Student: A tryptophan, large and aromatic, stands out in a helix at the site we are examining on a bacterial HEAT repeat domain-containing protein.

The target sequence is: MNFVVQSLIQDLENMGRFASAVSKSEWQDKWTVLNSLEPAEYNAVSKACDDNPFRKKAWDLALAHDPDPAKTARKSAFEGLIKI

The starting antibody Fv is: VH: QVQLVQSGAEVKKPGASVKVSCKASGYTILRGRYHWVRQAPGQGLEWMGTILPKLPYTNYAQKFQGRVSMTRDTSTSTVYMELSSLRYEDTAVYYCARPVLWFGRTSGGFHYRYKIYWGQGTLVTVSS VL: QSVLTQPASVSGSPGQSITISCTGTSSDVEIIDYVSWYQQHPGKAPKLMIYEVSKRPSGVSSRFSGSKSGNTASLTISGLQAEDEADYYCFSFTADGIKVFGGGTKLTVL

Co-folded model of the target and the binder:
């Protein structure tokens, strides 16, 4: 498991554990990192989050914080595929 | 539409360094991952390394460890690759590439769509 | 550790089907599960033809298809045409973040 994946899983666990102290911009930063992953990396992080409630909480919060104004256009292209 | 525009061709002497730029237009580099890939004349494609500008994070092929540095400038939406201690065999076309992925999960499992944008390439010639 | 091995060249006649193989040298079967295929004409940047073994991006002809068996991914081109003459590369990555191109296959259309 590469450094990006390991670091991100650790960050997500910490952010989930202390979620009330995490700012909107910090969630948006994690959204950006998650959406820059390669498929094997994304799948590895997703699996690691399924097994840990703090990671799962952070995963859900990060994915809810898409910072991009154009996300509606991308969501339309992925409608029915994005269920996180 | 994402466009990746690279800096122009360069001629360098052995032992020098070269820094190739790759400017993304119409899109922030903070939302991406960028590969640098080179191709020597008549040869195959060779991955050199990857930068995730947001973190930032870099990962270099072992062959280039110690000679390559990948950086970014978010204010100009530009990523850079610098290769030092140039040799004749470093003569190649250097490409930047930006893979873009859209992920999803359905009841049938994990799913993604993939697109990749390539720069036009930068010829670096190492000669005396 | 993984190296992707391709034949140096393949050839076929217009209208035929041909297959290009891409074989991993390790037991890491996940590297094959994420294989993509690139077409490259001389002087041009590579073009993505297939990703995730068998998925075709929009704008790529249905004559191009991909498959895998064991530690080998395959690109199949049906109905060969003159413009298919190019170099073809497989590409993948390991879970530890190493990216690997195959050595490339020159396709000649005779």
């Amino acid at each position: 498991m590469n450094f990006v994946v390991q670091s991100l899983i650790q960050d997500l666990e910490n952010m989930g554990r202390f979620a009330s102290a995490v700012s909107k911009s910090e969630w948006q930063d994690k959204w950006t990192v998650l959406n820059s992953l390669e498929p094997a990396e994304y799948n590895a992080v997703s699996k690691a989050c399924d097994d840990n409630p703090f990671r799962k909480k952070a995963w859900d919060l990060a994915l809810a914080h898409d910072p991009d104004p154009a996300k509606t256009a991308r969501k339309s292209a992925f409608e029915g595929l994005i269920k996180i | 539409q994402v466009q990746l525009v690279q800096s122009g061709a360069e001629v360098k002497k052995p032992g020098a360094s070269v820094k190739v730029s790759c400017k993304a237009s119409g899109y922030t580099i903070l939302r991406g991952r960028y590969h640098w890939v080179r191709q020597a004349p008549g040869q195959g494609l060779e991955w050199m390394g990857t930068i995730l500008p947001k973190l930032p994070y870099t990962n270099y092929a072992q062959k280039f460890q110690g000679r390559v540095s990948m950086t970014r400038d978010t204010s100009t939406s530009t990523v850079y690759m610098e290769l030092s201690s140039l040799r004749y065999e470093d003569t190649a076309v250097y490409y930047c590439a930006r893979p873009v992925l859209w992920f999803g999960r359905t009841s049938g499992g994990f799913h993604y769509r993939y697109k990749i944008y390539w720069g036009q390439g930068t010829l670096v010639t190492v000669s005396s | 550790q993984s190296v992707l091995t391709q034949p140096a060249s393949v050839s076929g006649s217009p209208g035929q089907s041909i297959t290009i193989s891409c074989t991993g040298t390790s037991s890491d079967v996940e590297i094959i599960d994420y294989v993509s295929w690139y077409q490259q004409h001389p002087g041009k940047a590579p073009k993505l033809m297939i990703y995730e073994v068998s998925k075709r991006p929009s704008g790529v002809s249905s004559r191009f298809s991909g498959s895998k068996s064991g530690n080998t991914a395959s690109l199949t081109i049906s109905g060969l045409q003159a413009e298919d003459e190019a170099d073809y590369y497989c590409f993948s990555f390991t879970a530890d973040g190493i990216k690997v191109f195959g050595g490339g296959t020159k396709l000649t259309v005779l």

What should I know first?

Tutor: That residue is target Trp31. Numbering runs sequentially along each chain, without an antibody numbering scheme. All structures and effects here are computed, with outcomes drawn from interface scores rather than experiments. Each mutant is built on and compared with the incumbent, the best design so far. That is initially the starting Fv, which has no reliably predicted binding mode.

Student: What does heavy-chain p.Thr106Lys/p.Tyr112Gly do in CDR-H3?

Tutor: It comes out behind in the prediction. It adds a positive charge and removes an aromatic ring, but neither design docks convincingly, so contacts cannot explain the loss.

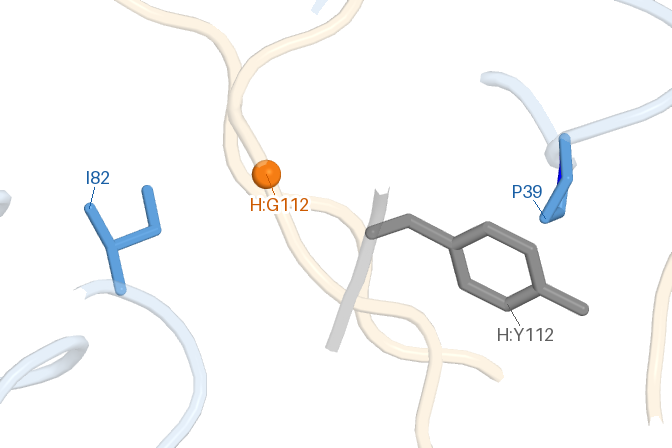
Heavy-chain p.Tyr112Gly is shown with target Pro39 and Ile82, with the old side chain gray, the new orange and the target blue, as in all close-ups. Only one of the repeated predictions is pictured each time, with dashes for its possible hydrogen bonds; the text follows the consensus of the predictions, so the two can differ.

Student: And heavy-chain p.Arg33Tyr in CDR-H1 with light-chain p.Phe93Thr in CDR-L3?

Tutor: That pair is inferior by the score. One position trades charge for a ring and the other trades a ring for a small polar group, while the placement stays uncertain.

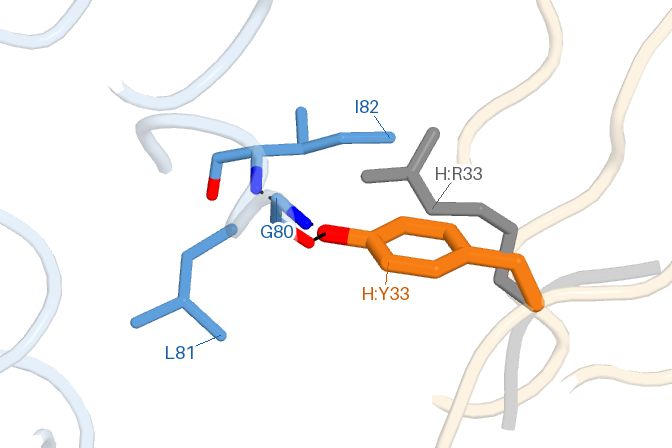
Heavy-chain p.Arg33Tyr appears with target Gly80, Leu81 and Ile82, the old binder overlaid on the new pose.

Student: How about heavy-chain p.Arg105Gly/p.Tyr112Phe?

Tutor: The result is a poorer predicted binder. CDR-H3 gives up a charged side chain and a hydroxyl, with no dependable interface to show which matters.

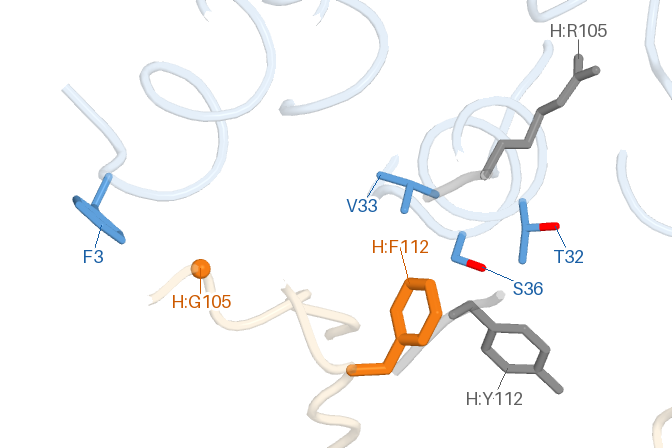
Heavy-chain p.Arg105Gly/p.Tyr112Phe is drawn with target Phe3, Thr32, Val33 and Ser36, the old binder superimposed on the new pose.

Student: What of heavy-chain p.Arg31His/p.Leu101Val?

Tutor: It also falls behind in the prediction. Side chains in CDR-H1 and CDR-H3 get shorter, and the Fv still finds no settled position.

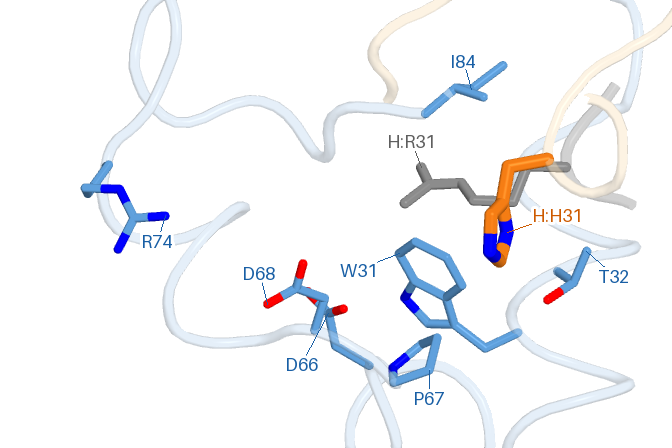
Heavy-chain p.Arg31His is shown with target residues including Trp31, Thr32 and Asp66.

Student: Suppose we take heavy-chain p.Arg33His/p.Tyr57Met/p.Arg113Leu, one swap in each heavy-chain CDR?

Tutor: By the score, it is inferior. Two arginines and an aromatic ring go, but the docking is too uncertain to suggest a cause.

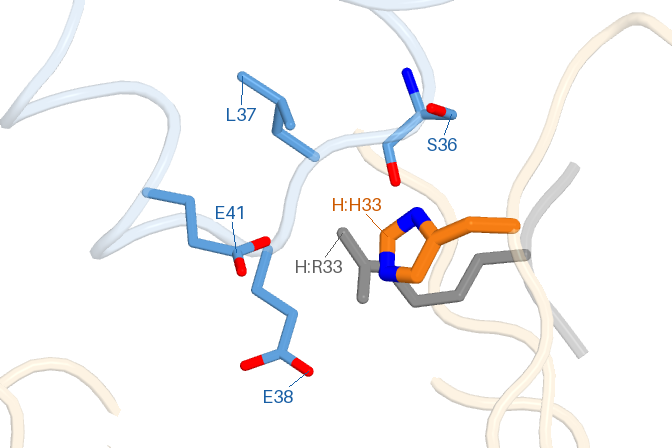
Heavy-chain p.Arg33His appears with target Ser36, Leu37, Glu38 and Glu41.

Student: And heavy-chain p.Arg31Glu/p.Arg105Met?

Tutor: This is another poorer predicted binder. One positive charge is reversed and another neutralized, again without trustworthy contacts. The starting Fv remains the incumbent.

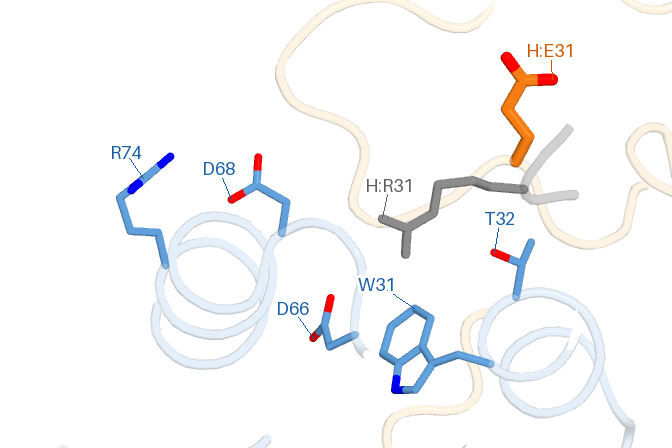
Heavy-chain p.Arg31Glu is drawn with target Trp31, Thr32, Asp66, Asp68 and Arg74.

Student: What happens with heavy-chain p.Leu55Ile/p.Pro99Leu and light-chain p.Ala95Ser?

Tutor: That mutant comes out far ahead in the prediction and becomes the incumbent. A defined interface now appears. Heavy-chain Ile55 in CDR-H2 rests against target Val4, a natural hydrophobic pairing, and heavy-chain Leu99 in CDR-H3 lies against target Glu38. In CDR-L3, light-chain Ser95 hydrogen-bonds through its backbone to target Asn2. Removing the proline may let CDR-H3 take a more suitable shape, but the three swaps share the credit.

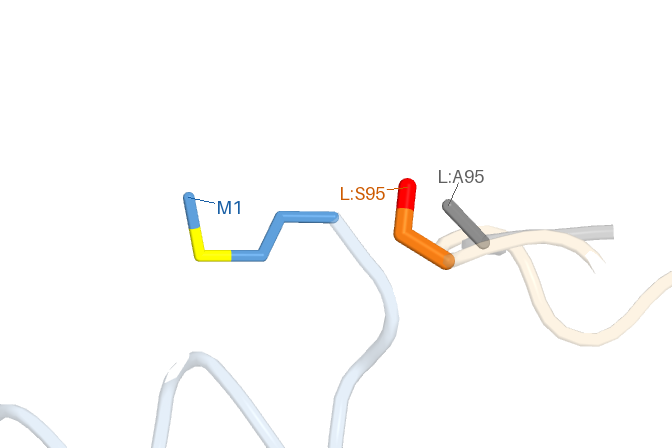
Light-chain p.Ala95Ser is shown with target Met1.

Student: How does heavy-chain p.Arg113Val/p.Tyr117Pro with light-chain p.Lys99Asn fare?

Tutor: It is far inferior by the score, and the defined binding mode disappears. In the incumbent, heavy-chain Arg113 leans on target Leu81, heavy-chain Tyr117 grazes target Glu79, and light-chain Lys99 in CDR-L3 forms a salt bridge with target Glu38. Neutral asparagine cannot replace that charge pairing, and proline may strain the base of CDR-H3. Either could contribute.

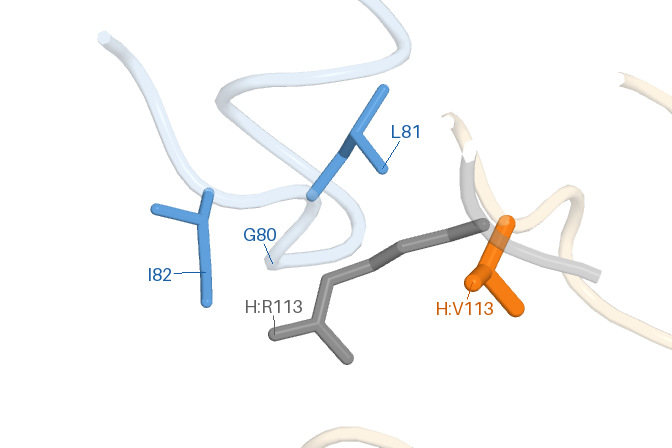
Heavy-chain p.Arg113Val appears with target Gly80, Leu81 and Ile82, the mutant overlaid on the earlier pose.

Student: What about heavy-chain p.Phe103His/p.Thr106Ser?

Tutor: It is about level by the score, so the incumbent stays. Heavy-chain Phe103 in CDR-H3 nestles among target Trp31, Leu34, Asn35, Tyr42 and Leu63, a largely hydrophobic patch. The smaller, more polar histidine keeps only Leu63, and neither residue at heavy-chain 106 holds a steady contact. Heavy-chain His35 also loses its hydrogen bond to target Glu38. The contacts do not explain why these losses cost so little.

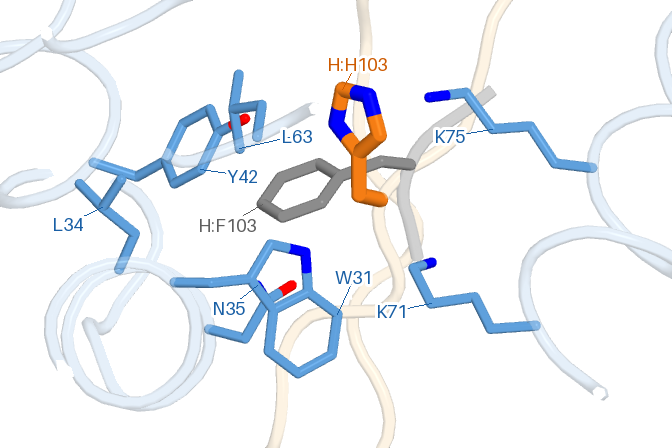
Heavy-chain p.Phe103His is drawn with target residues including Trp31, Leu34, Asn35, Tyr42 and Leu63.

Student: And heavy-chain p.Leu52Met with light-chain p.Gly97Ser?

Tutor: This is a better predicted binder, and both swaps carry forward. In CDR-H2, heavy-chain Met52 keeps leucine's contacts with target Val4 and Ser36 and also reaches Leu37, plausibly because it is longer and more flexible. Light-chain Gly97 only brushes target Asn2, and serine there has no steady partner. Elsewhere, heavy-chain Phe103 gains target Trp59, while heavy-chain Phe110 loses target Leu63. Methionine is the more visible explanation, though it is not tested alone.

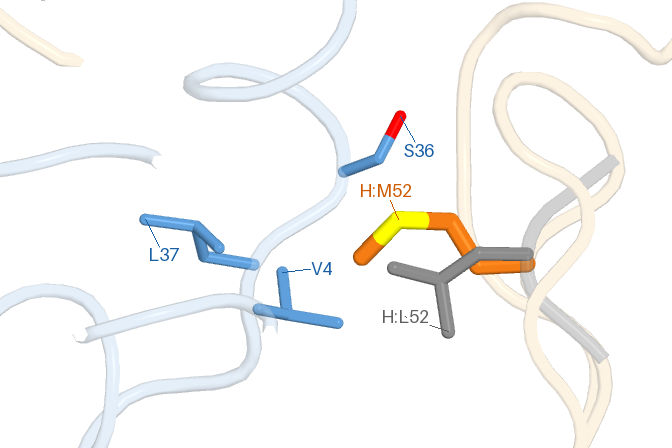
Heavy-chain p.Leu52Met is shown with target Val4, Ser36 and Leu37.

Student: Where does heavy-chain p.Tyr57Phe/p.Phe103Trp land?

Tutor: Far behind in the prediction. Heavy-chain Phe57 in CDR-H2 covers target Phe3 and Val4 just as tyrosine does. Heavy-chain Trp103 retains target Trp31, Asn35 and Leu63 but loses Leu34, Tyr42 and Trp59, and hydrogen bonds gained elsewhere do not compensate. Since histidine also sheds contacts here at little cost, tryptophan's bulk may be the problem. The missing hydroxyl at heavy-chain 57 could matter too.

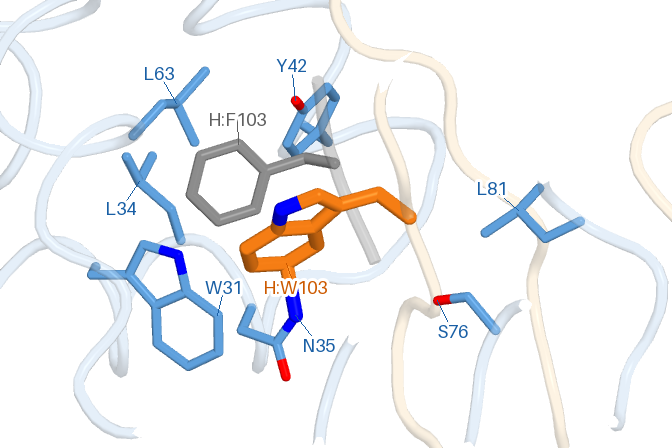
Heavy-chain p.Phe103Trp appears with target residues including Trp31, Leu34, Asn35, Tyr42 and Leu63.

Student: What does heavy-chain p.Arg33Ile/p.Arg105Tyr give?

Tutor: A far poorer predicted binder, with no reliable docking. In the incumbent, heavy-chain Arg33 forms a salt bridge with target Glu41 and a hydrogen bond to the backbone of target Ser36. Isoleucine's side chain can do neither. Heavy-chain Arg105 pairs with target Asp60 and lies against Trp59 and Lys56, despite the latter's positive charge. Losing both salt bridges is a plausible cause.

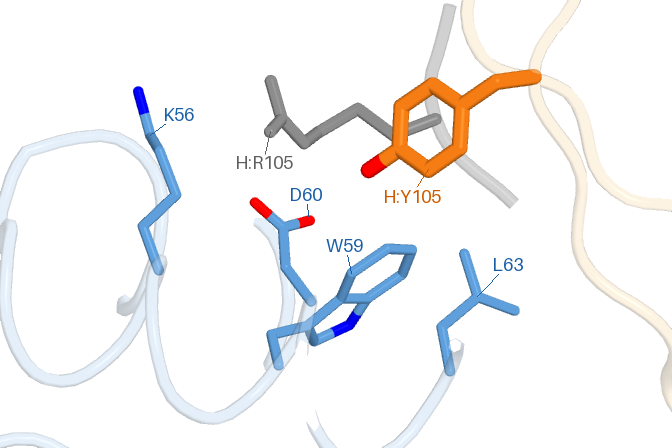
Heavy-chain p.Arg105Tyr is drawn with target Lys56, Trp59, Asp60 and Leu63, the mutant superimposed on the earlier pose.

Student: How about heavy-chain p.Trp102Glu with light-chain p.Phe93Glu?

Tutor: It is superior by the score and becomes the incumbent. Heavy-chain Trp102 in CDR-H3 rests on target Lys75, whereas its replacement just skims target Asn35. Light-chain Glu93 lies against target Glu38, as phenylalanine does, but brings like charges together. Those contacts hardly explain a gain. However, the pose shifts: heavy-chain Phe110 regains target Leu63, heavy-chain Tyr112 hydrogen-bonds to target Asn43, and light-chain Ser95 makes a backbone hydrogen bond with target Asn2. Some packing is lost, including heavy-chain Met52 on target Leu37, but the new seating may suit the Fv better overall.

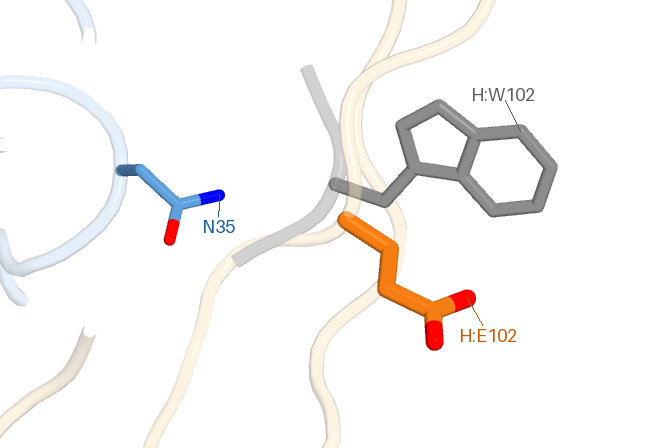
Heavy-chain p.Trp102Glu is shown with target Asn35, the old binder overlaid on the new pose.

Student: And light-chain p.Tyr34Phe/p.Glu52Tyr?

Tutor: The prediction puts it behind. Light-chain Tyr34 in CDR-L1 covers target Pro39 and Ala40 and hydrogen-bonds to Asn43. Phenylalanine, lacking the hydroxyl, keeps only Ala40. In CDR-L2, light-chain Glu52 sits against target Pro39, while tyrosine there merely grazes Asn43. Heavy-chain Tyr112 loses its bond to target Asn43 as well, suggesting a looser hold on this helix.

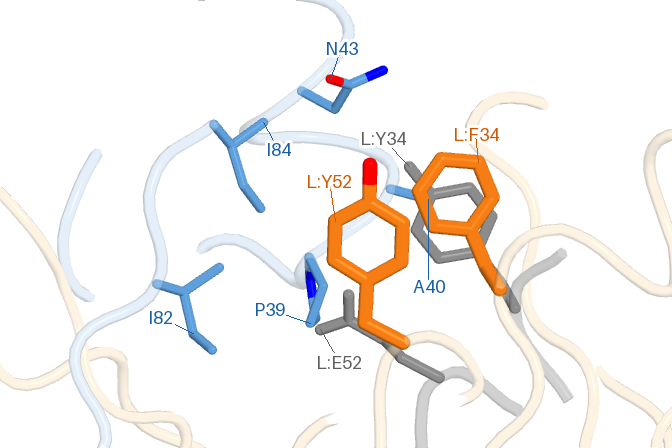
Light-chain p.Tyr34Phe/p.Glu52Tyr appears with target Pro39, Ala40, Asn43, Ile82 and Ile84.

Student: What about heavy-chain p.His111Thr/p.Tyr112Pro?

Tutor: By the score, it is far inferior. Heavy-chain 111 has no steady partner either way. Proline at heavy-chain 112 still meets target Tyr42 but gives up tyrosine's packing on Pro39 and hydrogen bond to Asn43. Heavy-chain Arg33, Tyr57 and Leu101 also lose contacts, so proline may distort CDR-H3 and unsettle the wider interface.

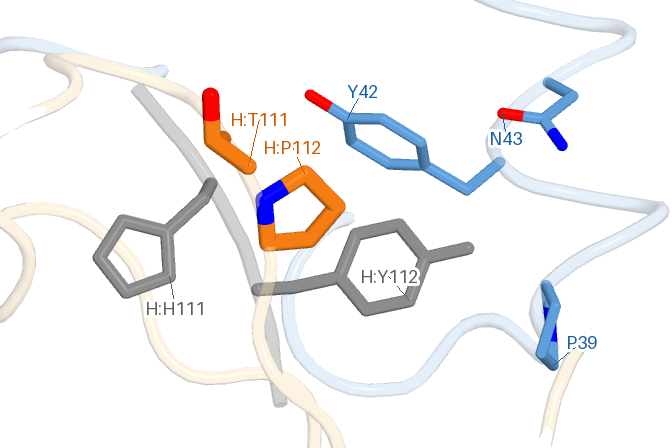
Heavy-chain p.His111Thr/p.Tyr112Pro is drawn with target Pro39, Tyr42 and Asn43.

Student: Which design is best overall?

Tutor: The incumbent, carrying heavy-chain p.Leu52Met/p.Leu55Ile/p.Pro99Leu/p.Trp102Glu and light-chain p.Phe93Glu/p.Ala95Ser/p.Gly97Ser. It is a far better predicted binder than the start, with a confidently modelled interface.

Its sequence is: VH: QVQLVQSGAEVKKPGASVKVSCKASGYTILRGRYHWVRQAPGQGLEWMGTIMPKIPYTNYAQKFQGRVSMTRDTSTSTVYMELSSLRYEDTAVYYCARLVLEFGRTSGGFHYRYKIYWGQGTLVTVSS VL: QSVLTQPASVSGSPGQSITISCTGTSSDVEIIDYVSWYQQHPGKAPKLMIYEVSKRPSGVSSRFSGSKSGNTASLTISGLQAEDEADYYCFSETSDSIKVFGGGTKLTVL

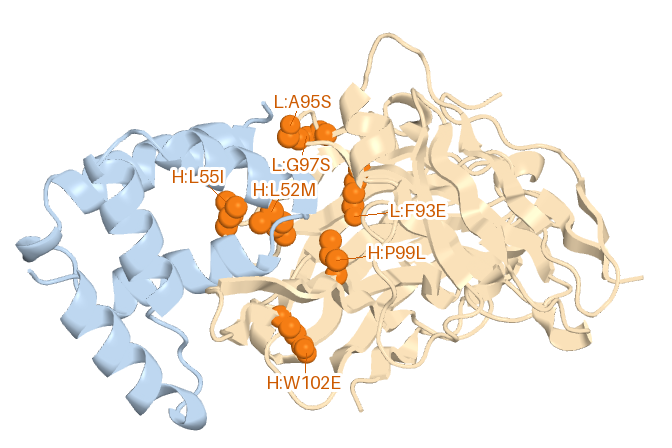
The whole final complex shows the target in pale blue, the binder in pale orange and the side chains that differ from the start as orange spheres.

Student: So what does this target want from a binder?

Tutor: The predictions favor positive partners for its acidic residues: heavy-chain Arg33 for target Glu38 and Glu41, light-chain Lys99 for Glu38, and heavy-chain Lys54 for Asp29.

They also favor hydrophobic packing. Heavy-chain Met52, Ile55 and Tyr57 gather around target Val4, with the tyrosine also covering Phe3. Heavy-chain Phe103 fills the patch at target Trp31, Leu34, Tyr42 and Leu63, although histidine seems tolerated. Heavy-chain Leu101 spans target Asn35, Leu37, Pro39 and Tyr42.

Tyrosines at heavy-chain 112 and light-chain 34 suit target Pro39 and Asn43, offering a ring for packing and a hydroxyl for hydrogen bonding. Light-chain residues 95 to 97 add hydrogen bonds to target Met1 and Asn2.

The predictions argue against removing those positive charges or hydroxyls, enlarging heavy-chain 103 to tryptophan, or putting proline at heavy-chain 112 or 117. Because every swap comes with others, these preferences remain inferences about individual positions.